# Editing a nanobody against a CBS domain-containing protein

The target is a CBS domain-containing protein from Gammaproteobacteria.

Target sequence: MLVSNYMTQSPVTIREDADYGTASDIMQTKNLHHLPVVDSAGEVIGILTRRDLQLAAQHFMEAPVEVSDVMHTPVMTATPDMNLVKAAEVMMENRIGCLPVLADDKQVIGMVTETDLFRALIDALDK

Starting nanobody, numbered sequentially along the chain: EVQLVESGGGVVQPGGSLRLSCVASRIDVSLRAMAWYRQTPGNQRDWLATIRRNGRTVYADSVKGRFTVSRDNAKNTVYLQMNSLRPEDTALYYCRDIKYGYWGQGTLVTVSS

The predicted pose of the binder on its target:
């Protein structure tokens, strides 16, 4: 089982300097729980979660908040040819719910999530 | 445990200057957005300034042009340079780690003639 077999391709990303409202709108309208955060060069520098935005809601009422203020950083990543078990171990050891999947040129090409791992588990158990 | 320790408060006349320091332990200020707040008795804390992970800064209108937030990553310290102080700047000043919401104990600034 490889990451590429179960990953979500071409994930929605967000810029590090996007504001709280933009991030909240994207997550709500697209029903997303995780967003890879990119810099001006398009490189992944963090992960923003729906929980990060929920925790930051009071700060946003008091002060301007950007994605980079509340994102998880540094970010752990995967490769498309990584063994899916290894990706699961990384997520478990670091208590994270997703990994951006990077191509050789460090471009974000996918995202593997806990839902993808559960789908892989179901496939394995049905054999 | 995470600690944020503010210092540099004191009594100063109107028009004067102070520099506040916030020394952090067990968090790395270079990886965080760090902010300054102040509080007067009977009021909630007011945001003043933020220094972001990439060094960009943003200020509340009430202090823009008078206050400057900066950081020394080698000393794990955040600063607030306060110039042209006014009596309404009298308050207890706090630093904060934005992501996890840690607060310091505060340092008192009194501006009086």
């Amino acid at each position: 089982m490889l990451v590429s077999n179960y990953m979500t391709q071409s994930p929605v990303t967000i810029r590090e300097d996007a504001d709280y409202g933009t991030a909240s709108d994207i997550m709500q309208t697209k029903n997303l729980h995780h967003l890879p955060v990119v810099d001006s060069a398009g490189e992944v520098i963090g992960i923003l979660t729906r929980r990060d935005l929920q925790l930051a809601a009071q700060h946003f009422m008091e002060a301007p908040v950007e994605v980079s203020d509340v994102m998880h950083t540094p970010v752990m990543t995967a490769t498309p040819d990584m063994n899916l078990v290894k990706a699961a171990e990384v997520m478990m050891e670091n208590r994270i719910g997703c990994l951006p999947v990077l191509a050789d040129d460090k471009q974000v090409i996918g995202m593997v999530t806990e839902t993808d791992l559960f789908r892989a588990l179901i496939d394995a158990l049905d054999k | 445990e995470v600690q944020l320790v503010e210092s540099g408060g004191g009594v100063v006349q109107p028009g004067g200057s102070l520099r506040l320091s916030c020394v952090a332990s067990r968090i790395d200020v270079s990886l965080r957005a760090m902010a300054w707040y102040r509080q007067t008795p009977g009021n909630q804390r007011d945001w003043l300034a933020t220094i972001r992970r990439n060094g960009r800064t943003v200020y509340a209108d009430s202090v823009k042009g008078r206050f400057t937030v900066s950081r020394d990553n080698a000393k794990n310290t955040v600063y607030l340079q306060m110039n042209s102080l006014r009596p309404e700047d009298t308050a207890l000043y706090y630093c904060r780690d934005i992501k996890y919401g840690y607060w310091g104990q505060g340092t008192l600034v009194t501006v009086s003639s």

All structures and effects on binding described here are computed predictions, not measurements.

## Candidate 1: A33M

A33M is expected to be a much weaker binder than the starting design. In the nanobody's CDR1, A33 rests against the target's D69. With methionine there, the complex cannot be placed with confidence, so new contacts are unknown. A long side chain may not fit where a methyl group sat.

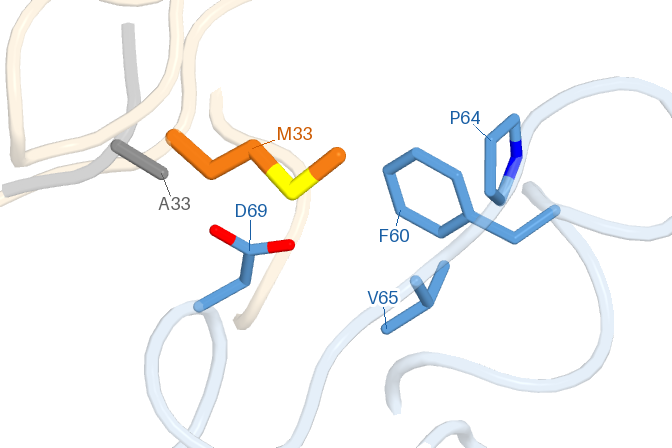
A33M with target residues F60, P64, V65 and D69, showing the old side chain in gray, the new one in orange and the target's residues in blue. Each close-up shows one of several predicted models, with close polar atoms joined by dashes; the text goes by what most predictions agree on, which may be fewer bonds.

## Candidate 2: R52H

This edit gives a predicted weaker binder. R52, in CDR2, lies against the target's E66 and forms salt bridges with E66 and D69. Histidine touches these acids and hydrogen bonds to D69, but it is shorter and mostly neutral, and the salt bridges disappear. The nanobody's V58 also loses the target's P64, and its K99 loses a salt bridge to the target's D52.

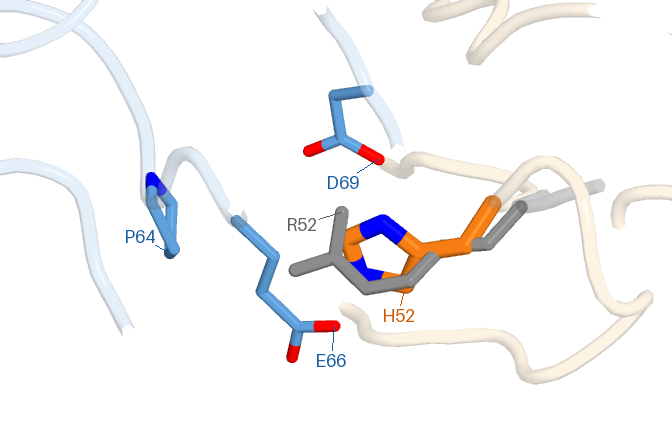
R52H with target residues P64, E66 and D69.

## Candidate 3: A33Q

A weaker binder is expected from A33Q. Glutamine keeps the contact with the target's D69 and adds a hydrogen bond to the backbone of P64. The nanobody's Y37 and R96 also gain contacts along the target's H59 to M61. These gains do not explain the decline, though the two edits at position 33 suggest that it favors a small residue.

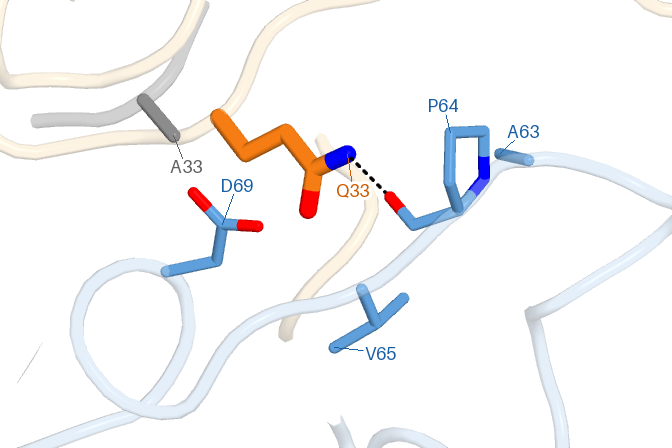
A33Q with target residues A63, P64, V65 and D69.

## Candidate 4: R53S

R53S is expected to be a stronger binder and becomes the running best. The CDR2 arginine lay against the target's M71, whereas serine only grazes S68.

The nanobody's framework gains contacts: Y37 meets the target's M61 and W47 meets E62, although D46 also approaches the like charge of E62. Meanwhile, the nanobody's R96 loses a hydrogen bond to the target's H59, and K99 loses its salt bridge to D52 and its hydrogen bond to the V70 backbone. With such a mixed exchange the cause is uncertain, but removing a bulky side chain may let the nanobody settle differently.

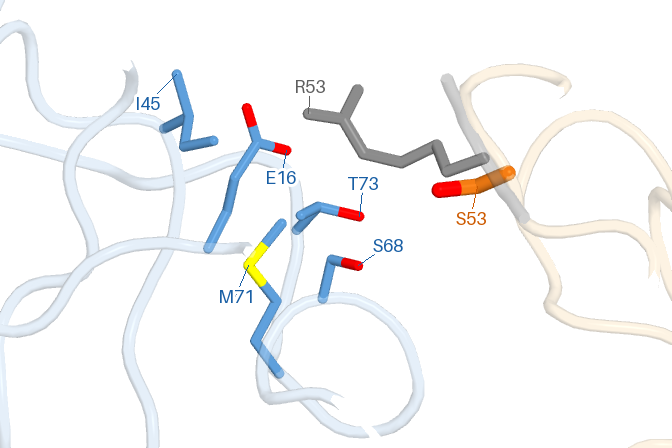
R53S with target residues E16, I45, S68, M71 and T73.

## Candidate 5: D28I

Predicted binding is about the same as for the running best, so D28I is not kept. Neither aspartate nor isoleucine at this CDR1 position makes lasting contact with the target, which probably explains why so large a chemical change matters so little.

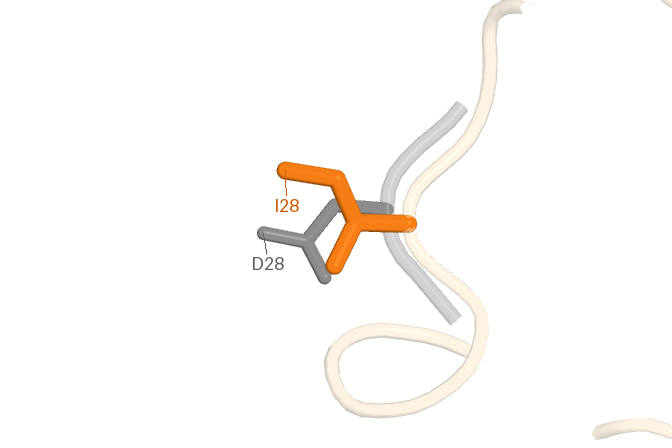
D28I, with no target residue near enough to be drawn.

## Candidate 6: Y100Q

Y100Q is expected to be neither a stronger nor a weaker binder, and the running best stands. Tyrosine and glutamine at this CDR3 position both just brush the target's H59. The aromatic ring appears dispensable in this design.

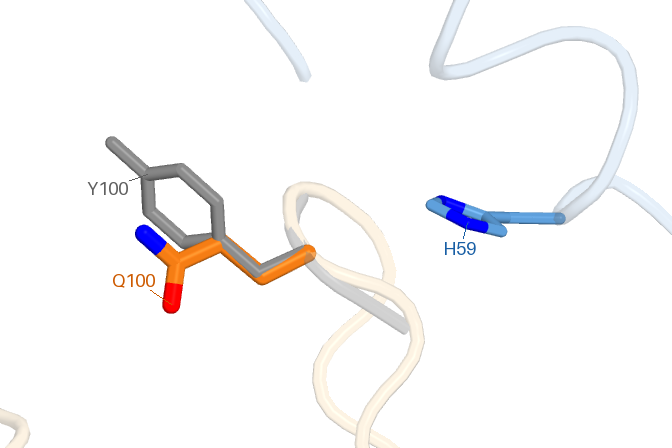
Y100Q with target residue H59.

## Candidate 7: K99S

With K99S, the nanobody is predicted to be a weaker binder. In the running best, this CDR3 lysine lies along the target's V70 and hydrogen bonds to the M71 backbone. Serine gives up those contacts and bonds to the backbone of D69 instead. Lysine's long carbon chain and polar tip seem to suit this stretch better than a short hydroxyl side chain.

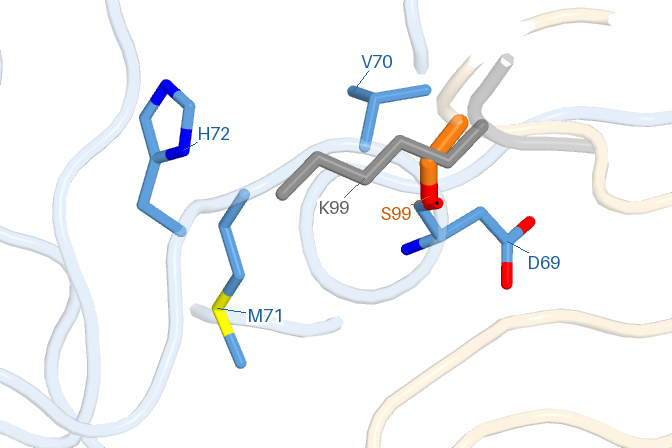
K99S with target residues D69, V70, M71 and H72.

## Candidate 8: R52Y + I98M

The pair is expected to be a much weaker binder. In the running best, R52 hydrogen bonds to the backbone of the target's P64 as well as pairing with E66 and D69. I98, in CDR3, lightly touches the target's H59, V65 and D69. The edited nanobody has no reliable placement. Losing the positive charge at 52 is a plausible cause, but the effect of I98M cannot be separated from it.

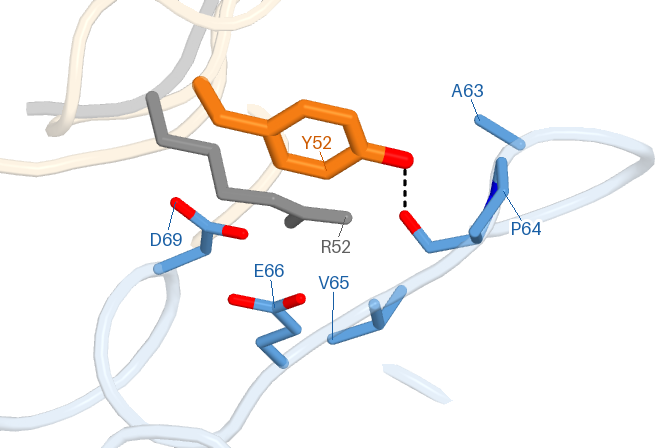
R52Y with target residues A63, P64, V65, E66 and D69.

## Candidate 9: R52K

R52K is predicted to be a weaker binder than the running best. Lysine preserves the salt bridges to the target's E66 and D69, but loses the close packing against E66 and the hydrogen bond to the P64 backbone. Charge alone therefore seems insufficient. Arginine's broad, flat guanidinium group can engage the acids and the backbone together.

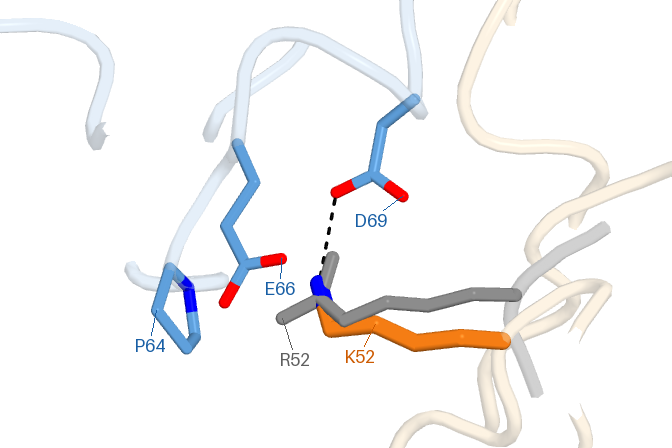
R52K with target residues P64, E66 and D69.

## Candidate 10: N54S + Y100F

Together these edits yield a predicted weaker binder. N54, in CDR2, grazes the target's E16, and Y100 grazes H59; neither replacement holds a lasting contact. The nanobody's R96 gains a salt bridge to the target's E62, while Y37 loses M61, and W47 and D46 draw away from E62. The loss of framework packing may matter, but it cannot be assigned to either edit.

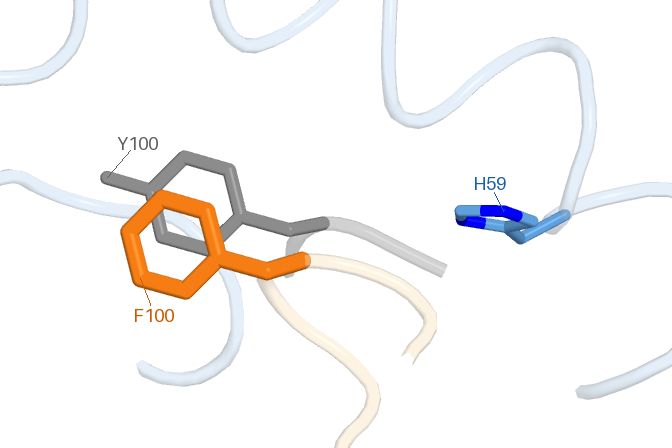
Y100F with target residue H59.

## Candidate 11: R52H + S53N

This combination is expected to be a weaker binder. H52 touches the target's E66 and hydrogen bonds to D69, without arginine's salt bridges or its bond to the P64 backbone. N53 sits more closely against the target's S68 than serine did, and the nanobody's Y37 gains a hydrogen bond to the target's M61 backbone. The result resembles R52H alone in candidate 2, leaving the contribution of S53N unclear.

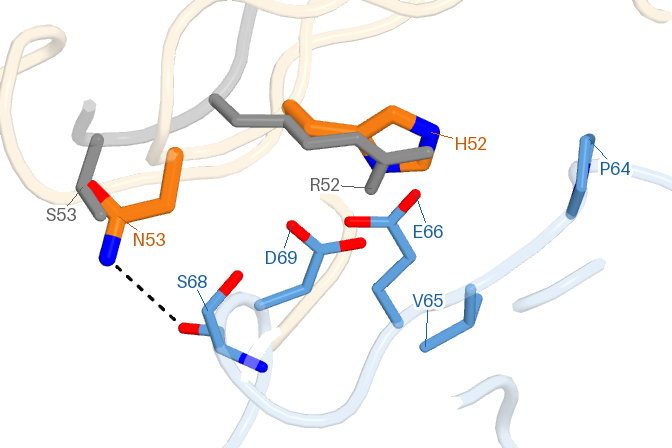
R52H + S53N with target residues P64, V65, E66, S68 and D69.

## Candidate 12: K99P

The prediction for K99P is a weaker binder. Proline stays against the target's V70 but cannot donate a hydrogen bond, and the one to the M71 backbone is gone. The nanobody's Y100 gains the target's L55, while A33 loses D69 and R96 no longer rests on H59. As with serine, lysine's reach is missing, and proline may also reshape CDR3.

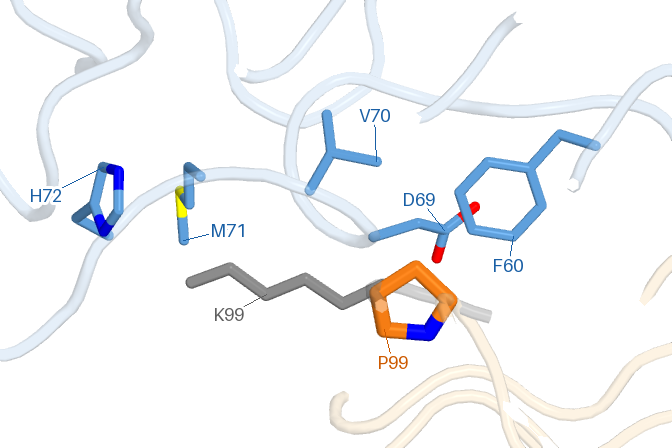
K99P with target residues F60, D69, V70, M71 and H72.

## Candidate 13: R52H + Y100D

A much weaker binder is expected here. Histidine again keeps contact with the target's E66 and D69 while giving up the salt bridges and the P64 backbone bond. D100, like tyrosine, only skims the target's H59. Added negative charge could be unfavorable near this acidic surface, but Y100D is not tested alone and its share of the drop is unknown.

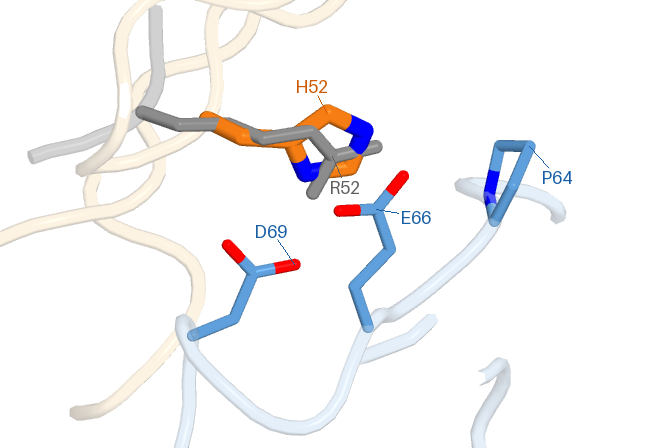
R52H with target residues P64, E66 and D69.

## Candidate 14: R52T + I98L

R52T + I98L is predicted to be a far weaker binder, and no dependable model of the complex emerges. Threonine is short and uncharged, so it is unlikely to replace arginine's links to the target's P64, E66 and D69. Leucine moves the branch point of a side chain near the target's H59, V65 and D69, with an effect that this pair cannot isolate.

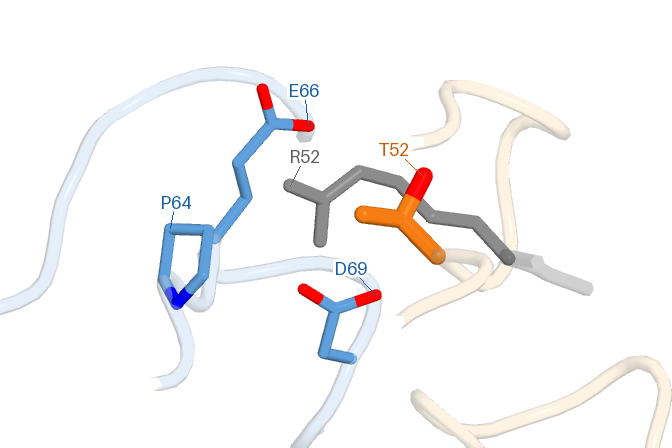
R52T with target residues P64, E66 and D69.

## Candidate 15: N54T

N54T is expected to make the nanobody a weaker binder. Threonine brushes the target's E16 just as asparagine did, so the local contact offers no explanation. Farther away, the nanobody's R96 gains a hydrogen bond to the target's H59 and a salt bridge to E62, while Y37 leaves M61, and W47 and D46 leave E62. Candidate 10 shows a similar shift, suggesting that N54 indirectly helps to position the framework.

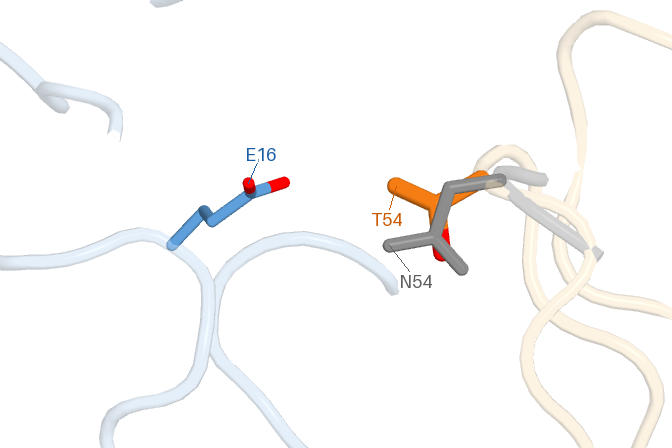
N54T with target residue E16.

## Candidate 16: R52L + K99N

These edits produce a predicted much weaker binder, whose position on the target is uncertain. Leucine cannot make arginine's salt bridges to the target's E66 and D69, and asparagine lacks lysine's reach along V70 and M71. Both nanobody positions are sensitive to other single edits, so either change, or both, could be responsible.

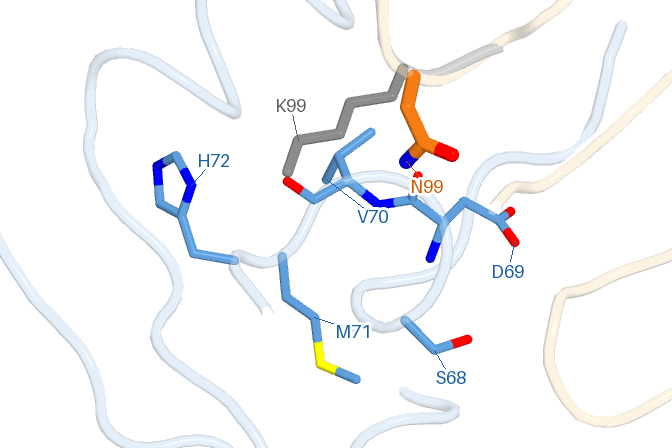
K99N, with the variant overlaid on the earlier design's pose, beside target residues S68, D69, V70, M71 and H72.

## Candidate 17: R96S + Y100W

This pair is expected to be a stronger binder and becomes the running best, with R53S retained. R96, in CDR3, lay against the target's H59 and hydrogen bonded to its backbone, whereas serine makes no lasting contact. W100 lightly touches the target's L55 as well as H59.

The clearest gain is at the nanobody's unedited I98, which now packs against the target's F60 and V65. The edits may let CDR3 seat this hydrophobic side chain better, though neither can be credited alone.

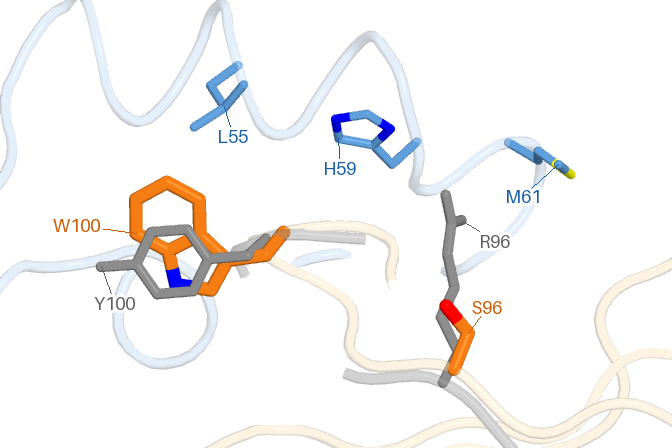
R96S + Y100W with target residues L55, H59 and M61.

## Candidate 18: R52H

Against the updated running best, R52H is expected to be a much weaker binder. Histidine still touches the target's E66 and hydrogen bonds to D69, but the salt bridges and the P64 backbone bond vanish. The nanobody's V58 again loses the target's P64. The revised CDR3 does not appear to reduce the need for arginine here.

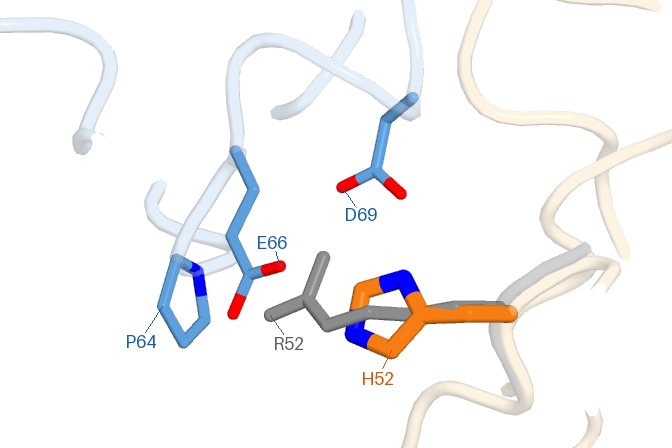
R52H with target residues P64, E66 and D69.

## Candidate 19: G101P

G101P comes out as a predicted weaker binder. At this CDR3 position, proline presses against the target's H59, which glycine only grazed, but the nanobody's I98 loses the target's F60. Proline's rigid backbone may pull the loop away from a more useful hydrophobic contact.

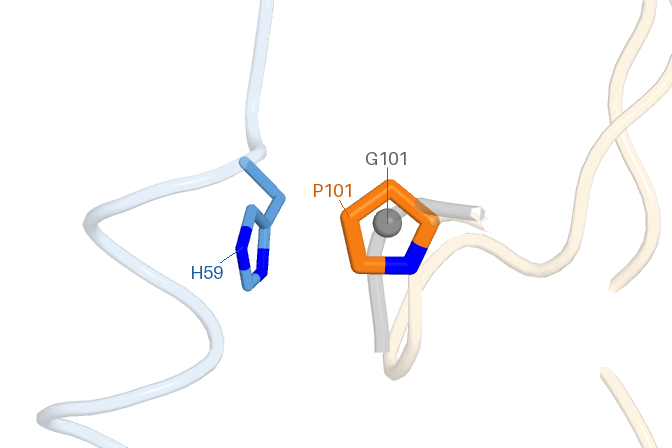
G101P with target residue H59.

## The final design

The best design overall is candidate 17, carrying R53S + R96S + Y100W. It is expected to be a stronger binder than the starting nanobody, and its modelled interface is moderately confident.

Final sequence: EVQLVESGGGVVQPGGSLRLSCVASRIDVSLRAMAWYRQTPGNQRDWLATIRSNGRTVYADSVKGRFTVSRDNAKNTVYLQMNSLRPEDTALYYCSDIKWGYWGQGTLVTVSS

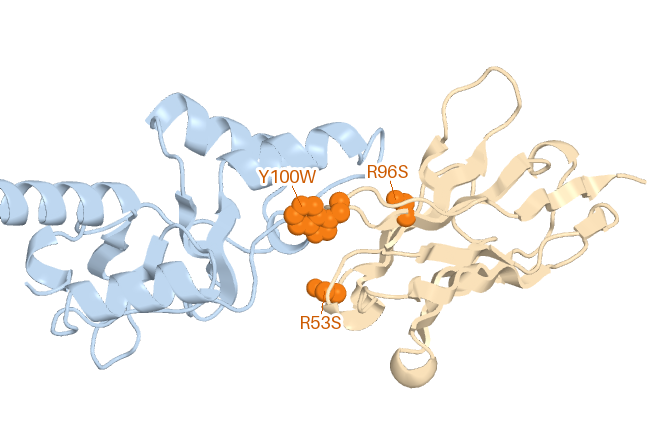
The whole final complex, with the target in pale blue, the nanobody in pale orange and the side chains that differ from the start as orange spheres.

## What this target wants from a binder

The predictions favor arginine at nanobody position 52, where it pairs with the target's E66 and D69 and hydrogen bonds to the P64 backbone. They also favor a small alanine at 33, against the target's D69, and a long lysine at 99, which in the final model lies along the target's V70, bonds to its backbone and forms a salt bridge with D52.

Hydrophobic and aromatic side chains carry much of the remaining interface. The nanobody's I98 meets the target's F60, V65 and D69, while Y37, W47 and V58 cover the target's loop from F60 to P64. The nanobody's R56 adds a salt bridge to the target's E66. These roles rest on modelled contacts, since none of these residues is edited alone.

Around that core, the predictions favor serine over arginine at nanobody position 53, S96 together with W100, and the original N54 and G101. They disfavor enlarging A33, shortening K99, placing proline at 99 or 101, and replacing R52, even with lysine. Extra contacts are not enough to justify an edit, particularly when they come at the expense of existing packing along the target's F60 to V65.